Client: Which surface of the target, a DUF4286 family protein from Bacteroidota, does this nanobody cover?

Consultant: The modelled site is a mostly helical face with a short stretch of strand beside it. Nobody has measured binding here, so every structure and outcome we discuss is a computed prediction.

Client: Here is the target: MIVYNVTCNLNPSISEEWLNWMVTEHIPEVMGTGCFLEYKILKLLTESADNEGVNYAIQYTAASMSDYEKYKTFHAPILQAKTQKKYGNSILAYRSLLEIIL

And here is the starting nanobody: EVQLVESGGGVVQPGGSLRLSCAASGFILSTGAAYWYRQAAGIERELIASIDRDGDTTYVDSVKGRFTISRDNSENTMYLQMNSLRAEDTGLYYCAKLKAVWDPRRGRGGGYAYWGQGTLVTVSS

The two are predicted to dock like this:
Amino acid sequence: MIVYNVTCNLNPSISEEWLNWMVTEHIPEVMGTGCFLEYKILKLLTESADNEGVNYAIQYTAASMSDYEKYKTFHAPILQAKTQKKYGNSILAYRSLLEIIL
Amino acid sequence: EVQLVESGGGVVQPGGSLRLSCAASGFILSTGAAYWYRQAAGIERELIASIDRDGDTTYVDSVKGRFTISRDNSENTMYLQMNSLRAEDTGLYYCAKLKAVWDPRRGRGGGYAYWGQGTLVTVSS
Repeated sequence: MIVYNVTCNLNPSISEEWLNWMVTEHIPEVMGTGCFLEYKILKLLTESADNEGVNYAIQYTAASMSDYEKYKTFHAPILQAKTQKKYGNSILAYRSLLEIIL
Repeated sequence: EVQLVESGGGVVQPGGSLRLSCAASGFILSTGAAYWYRQAAGIERELIASIDRDGDTTYVDSVKGRFTISRDNSENTMYLQMNSLRAEDTGLYYCAKLKAVWDPRRGRGGGYAYWGQGTLVTVSS
């Protein structure tokens, strides 16, 4: 199985609004695509760059790389554009793909 | 019972226009975002347009400027106005409502969608 991990760095001033939007709007949209089996949203507790905002990781589990690629090709263009339109340069997003070994 | 029913598809020449409708029942369409997808033969469904709860719209580049999504809350209906149609716009058009469910006992969530049955748009050259 594949984990699509999105780590978002946010200004603390928008983090409460962003988290509410993530839970009520964006995560439902991503999950509703049918490309992912489950999600988690995690707050990073590491403080090595404390003055640079707050960090969250959103992890979406796909059954296969094929399901992730379907999401990337056919759904992500709209869903990422919506995020860009709403938050613009207020968020830095770092994306990675992980394979579940055990 | 939750249903989405698309209508308004048909055969049109390149450069023509169509207006698609998506009638919702069993839930209130305006309580969240709603979506238009299209599916060309042999390809997966593509998300092409969305309208948020607040009425904000988003489009893929290939339809931007040609298609307009709108919603009539009194009719519980969403529309897709398609102008300047091209052969590449041929396909089945679906409306969708997307949801997630959080399970606090498992510390993770799942998702599902409501789909209509689709309405066929054919742009014949």

Numbering runs sequentially along each chain, without an antibody scheme. The first step changes the binder's CDR1 with Tyr35Lys. What happens?

Consultant: Predicted affinity falls. An aromatic ring gives way to a flexible, positive side chain, but neither version has a reliable placement on the target, so contacts cannot explain the result. The starting design remains the current lead.

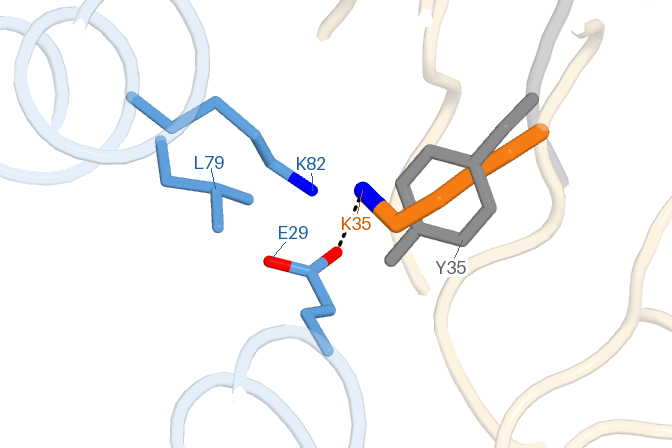
Binder change Tyr35Lys, with the old side chain in gray, the new one in orange, and target Glu29, Leu79 and Lys82 in blue. Throughout, dashed lines are the polar contacts of just the one model drawn; some don't hold up in repeat predictions, and the text doesn't count them.

Client: What about Asp52Arg, in CDR2?

Consultant: That brings a predicted loss. The charge reverses and the side chain lengthens, while the binder's position stays too uncertain to interpret. Asp52 is kept.

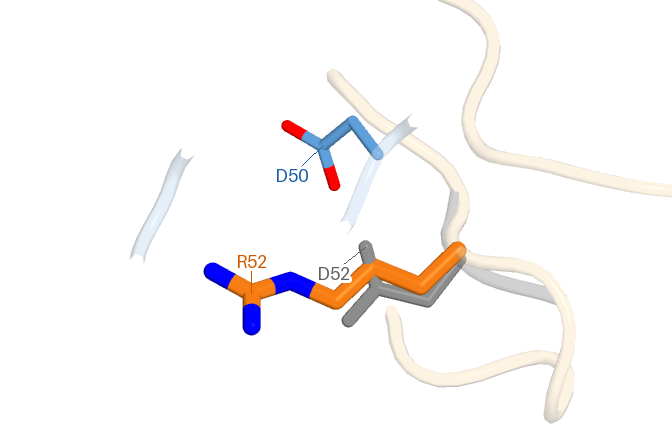
Asp52Arg with target Asp50, the old binder laid onto the new pose.

Client: And Asp52Lys at the same position?

Consultant: Predicted affinity decreases again. Two basic residues both do worse than aspartate, which may mean positive charge is unwelcome here, though there is no dependable pose to show why.

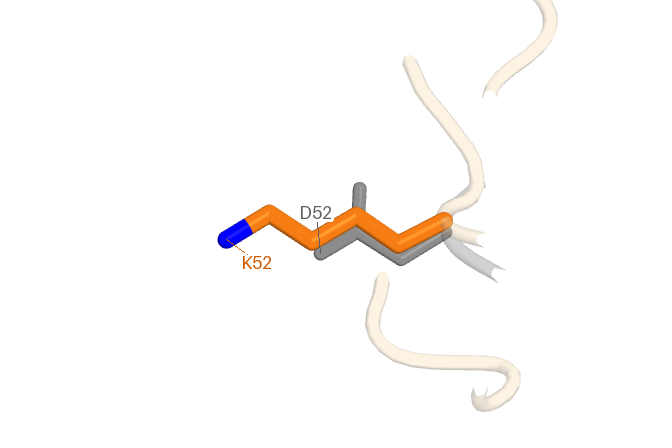
Asp52Lys, with the old binder laid onto the new pose and no target residue near enough to draw.

Client: How does Lys99Glu, in CDR3, fare?

Consultant: Predicted affinity rises, and this becomes the current lead. The binder now takes a well-defined position, in which Glu99 only grazes target Pro28 and Gly32. Such light contact hardly explains the gain. Reversing the charge may instead help CDR3 adopt a suitable shape.

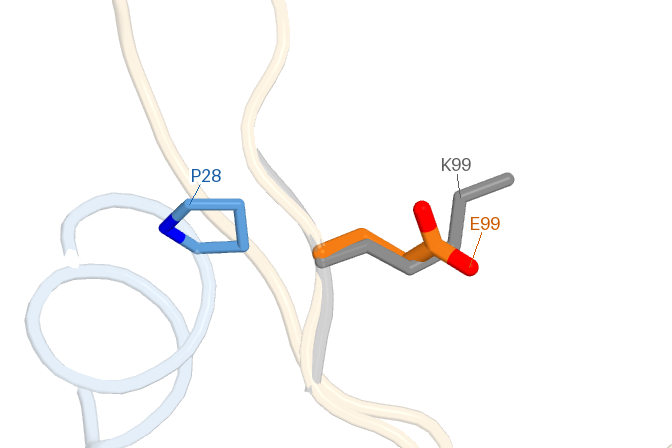
Lys99Glu beside target Pro28.

Client: The next step pairs Ala34Ser in CDR1 with Leu98Ala in CDR3.

Consultant: Predicted affinity is about the same. Binder position 34 has no consistent contact with the target either way. Leu98 rests against target Gly32, whereas the shorter alanine just skims Pro28, Glu29 and Gly32. The two effects could be small or could cancel, and neither change is carried forward.

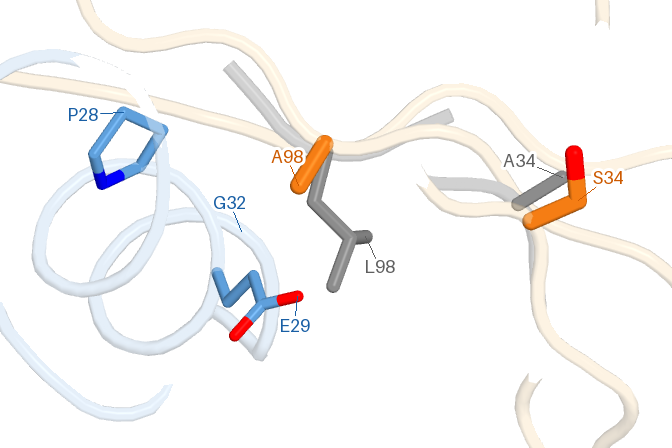
Leu98Ala and Ala34Ser, with target Pro28, Glu29 and Gly32.

Client: What does Gly109Leu do, further along CDR3?

Consultant: It is expected to enhance affinity, and it joins the current lead. The glycine lies loosely by target Met31, Leu37, Glu38 and Tyr39. Leucine sits against target Thr24, and its backbone hydrogen-bonds to Tyr39, linking a helix and the strand.

Other contacts shift too. Binder Arg108 moves its packing from target Glu38 to Tyr39 and hydrogen-bonds to that tyrosine's backbone, while binder Trp102 leaves Tyr39. Framework Leu47 also meets target His75. The hydrophobic side chain plausibly anchors the loop where it can bond to the strand.

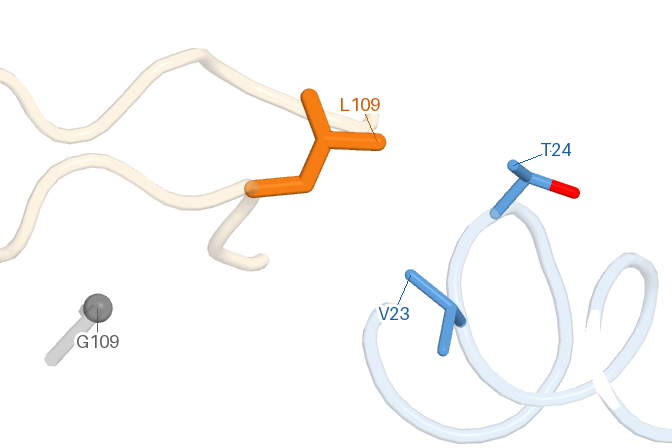
Gly109Leu with target Val23 and Thr24, the old binder laid onto the new pose.

Client: Back in CDR2, what comes of Asp56Trp?

Consultant: A large predicted loss. Asp56 only brushes target Lys85, yet with tryptophan the binder no longer has a reliable placement. The bulky ring may not fit, or the negative charge may matter near that lysine. Asp56 stays.

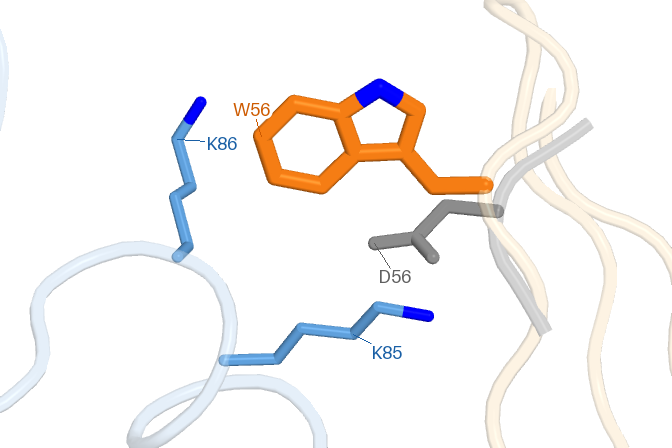
Asp56Trp with target Lys85 and Lys86.

Client: And nearby, Thr58Asp?

Consultant: Predicted affinity falls. Threonine lies against target Ile78 and Lys82. Aspartate keeps both, adds Ala81 and forms a salt bridge with Lys85, so the contacts alone do not account for the loss. One possibility is that stripping water from a carboxylate beside the nonpolar Ile78 costs more than the bridge repays. The current lead keeps threonine.

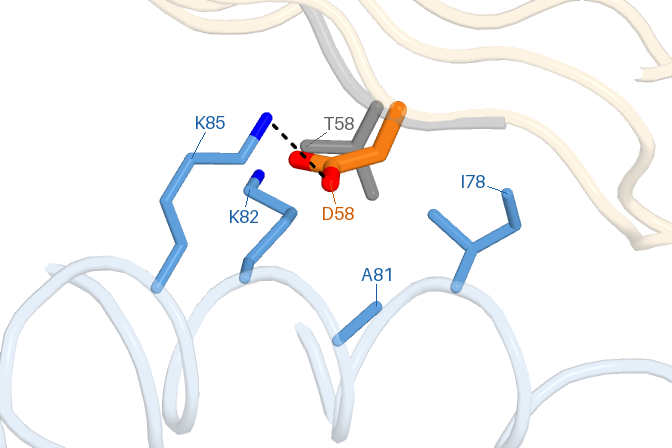
Thr58Asp with target Ile78, Ala81, Lys82 and Lys85.

Client: What about Ala113Tyr, at the end of CDR3?

Consultant: Predicted affinity increases, so tyrosine is carried forward. Alanine scarcely reaches target Gly32. Tyrosine covers Gly32 and Thr33 and hydrogen-bonds to the backbone of Glu29. Elsewhere, binder Ser50 gains a hydrogen bond to target Lys82. Since Gly32 has no side chain, it probably leaves a flat patch of helix that a larger residue can cover.

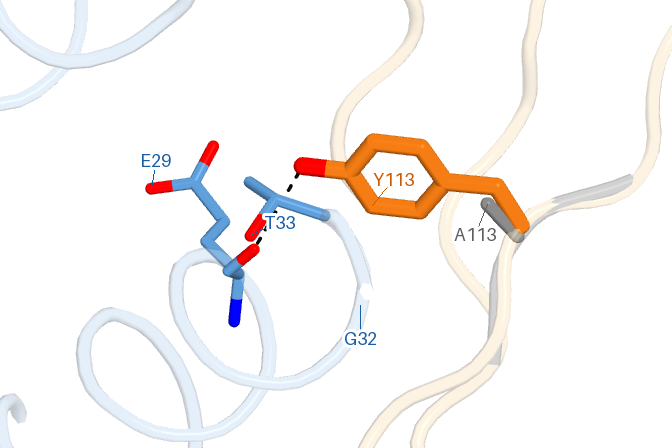
Ala113Tyr with target Glu29, Gly32 and Thr33.

Client: How does Gly111Ile compare with that design?

Consultant: Predicted affinity falls sharply. This CDR3 glycine sits lightly against target Pro28, Met31 and Gly32. Isoleucine presses on Pro28, but the backbone hydrogen bond from binder Leu109 to target Tyr39 disappears. The branched side chain may push the loop out of position, and it is not kept.

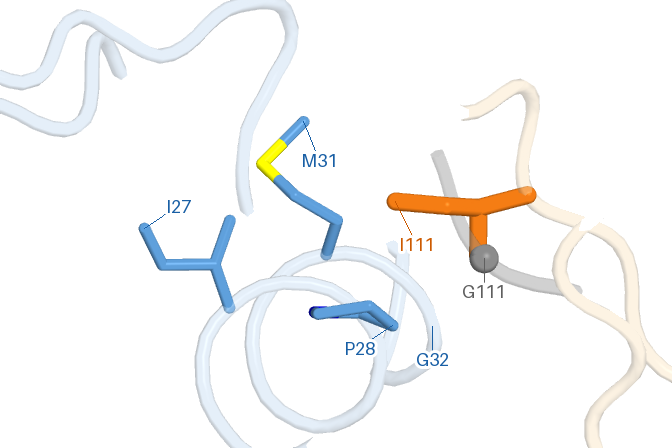
Gly111Ile with target Ile27, Pro28, Met31 and Gly32.

Client: And Gly111Glu?

Consultant: It too is expected to reduce affinity greatly. Glutamate makes the same faint contacts as glycine, but binder Leu47 loses target His75, binder Ser50 loses its bond to target Lys82, and binder Arg106 loses its salt bridge to target Glu38. With two such different replacements faring badly, the position probably needs glycine's small size or backbone freedom. Gly111 remains.

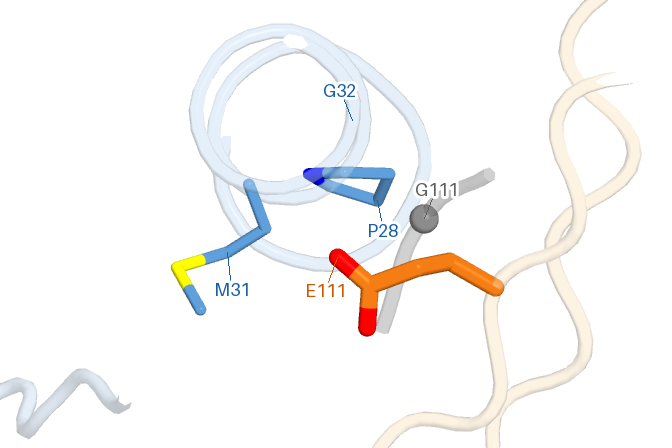
Gly111Glu with target Pro28, Met31 and Gly32.

Client: What happens next door with Tyr112Asn?

Consultant: Predicted affinity holds roughly steady. Either residue only grazes target Gly32, although with asparagine binder Ala100 no longer rests on target Pro28. The ring seems to contribute little to the interface, and the current lead is unchanged.

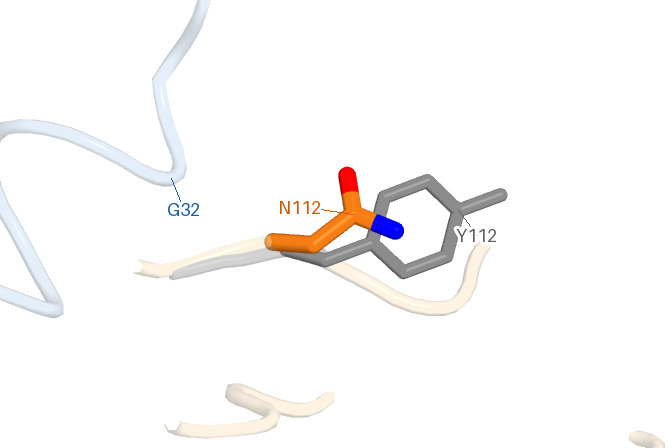
Tyr112Asn beside target Gly32.

Client: Then Tyr113Lys?

Consultant: The predicted loss is large. Tyrosine covers target Gly32 and Thr33 and bonds to the Glu29 backbone, whereas the lysine variant has no trustworthy pose. A flexible, charged side chain is probably a poor cover for that patch, even with an acidic residue nearby. Tyr113 stays.

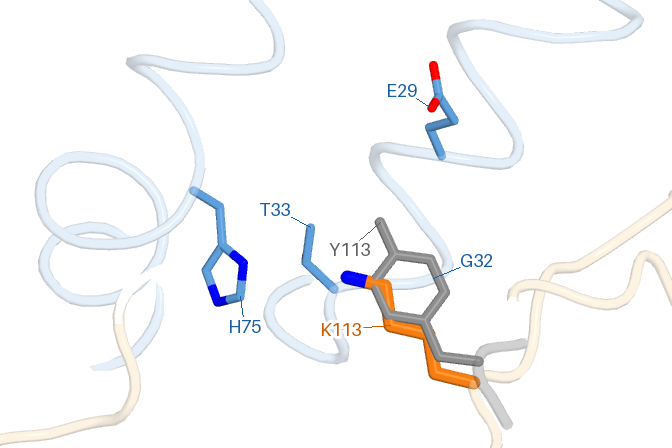
Tyr113Lys with target Glu29, Gly32, Thr33 and His75.

Client: Another step combines Ala100Val and Arg108Lys, both in CDR3.

Consultant: Together they give a predicted gain, and both enter the current lead. Valine rests on target Pro28 as alanine does, with more nonpolar surface to offer. Lysine retains arginine's packing on target Tyr39 and the hydrogen bond to its backbone, and adds a salt bridge with Glu38. Binder Tyr113 also settles against target Glu29. Better packing or charge pairing could be responsible, but neither change appears alone, so the credit belongs to the pair.

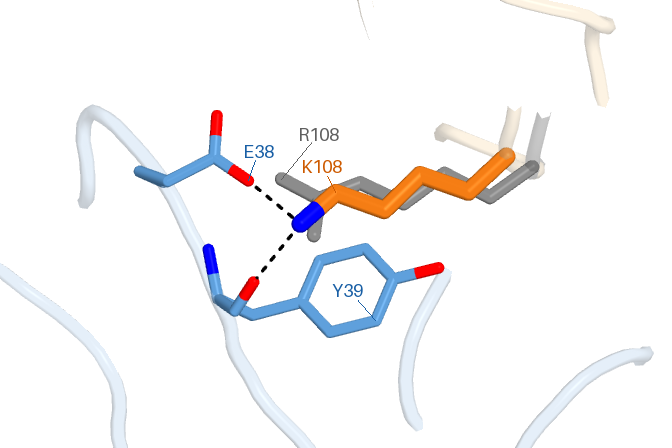
Arg108Lys with target Glu38 and Tyr39.

Client: What does Tyr113Leu do on that background?

Consultant: It leaves predicted affinity about level. Leucine still covers target Gly32 but gives up tyrosine's contacts with Glu29 and Thr33, including the hydrogen bond. Meanwhile, binder Gly111 and target Gly32 form a hydrogen bond between their backbones, which may compensate. Taken with alanine and lysine, this suggests that position 113 mainly needs uncharged bulk over Gly32. The current lead retains tyrosine.

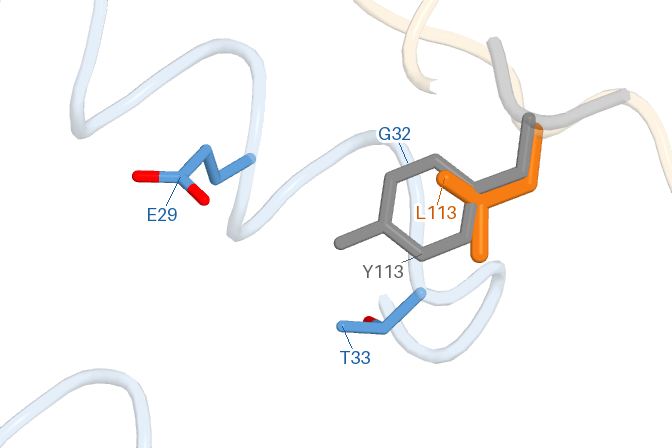
Tyr113Leu with target Glu29, Gly32 and Thr33.

Client: And Gly110Ile, in the same loop?

Consultant: Predicted affinity decreases steeply, so glycine is kept. Both residues merely skim target Pro28, and the losses appear in the framework. Binder Tyr37 loses its hydrogen bond to target His75, and binder Leu47 parts from target His75 and Leu79. A bulkier, stiffer loop may tilt the whole nanobody.

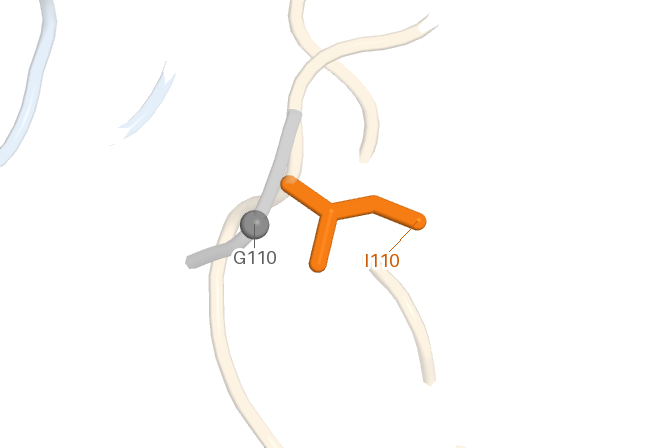
Gly110Ile, with no target residue near enough to draw.

Client: Which design comes out best overall?

Consultant: The one carrying Lys99Glu, Ala100Val, Arg108Lys, Gly109Leu and Ala113Tyr. Its predicted affinity is far above that of the start, and its interface is modelled with confidence.

Its sequence is: EVQLVESGGGVVQPGGSLRLSCAASGFILSTGAAYWYRQAAGIERELIASIDRDGDTTYVDSVKGRFTISRDNSENTMYLQMNSLRAEDTGLYYCAKLEVVWDPRRGKLGGYYYWGQGTLVTVSS

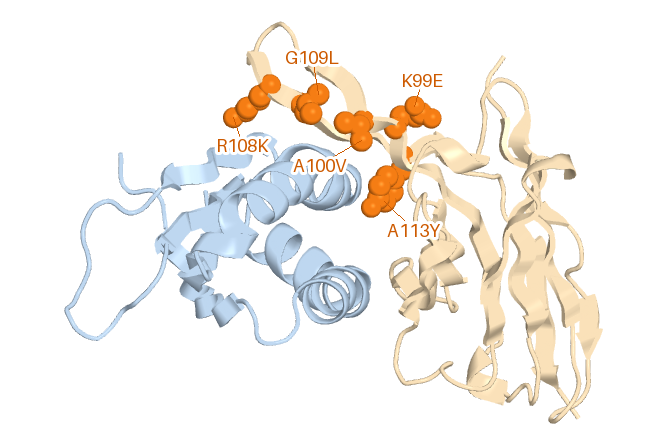
The whole final complex, with the target in pale blue, the binder in pale orange, and side chains that differ from the start as orange spheres.

Client: So what does this target want from a binder?

Consultant: The predictions favor a CDR3 that lays nonpolar side chains along the target's helix: Leu109 on Val23 and Thr24, Val100 on Pro28, and tyrosine or leucine at 113 over Gly32. At the strand, binder Arg106 and Lys108 pair with target Glu38, while Lys108 and Leu109 hydrogen-bond to target Tyr39. Glutamate is preferred to lysine at binder position 99, despite making little contact.

The rest of the modelled interface is broad, though few steps probe it. Binder Tyr35 hydrogen-bonds to target Glu29, and binder Arg53 pairs with target Glu25. Framework Tyr37, Glu44 and Leu47, along with Ser50 and Thr58 in CDR2, meet the target's helical stretch from Lys70 to Lys82.

The predictions also favor keeping the binder's Gly110 and Gly111, and avoiding lysine at 35 or 113, basic residues at 52, tryptophan at 56 and aspartate at 58. Even an added contact or salt bridge can come with a predicted loss, so each change needs judging across the whole interface.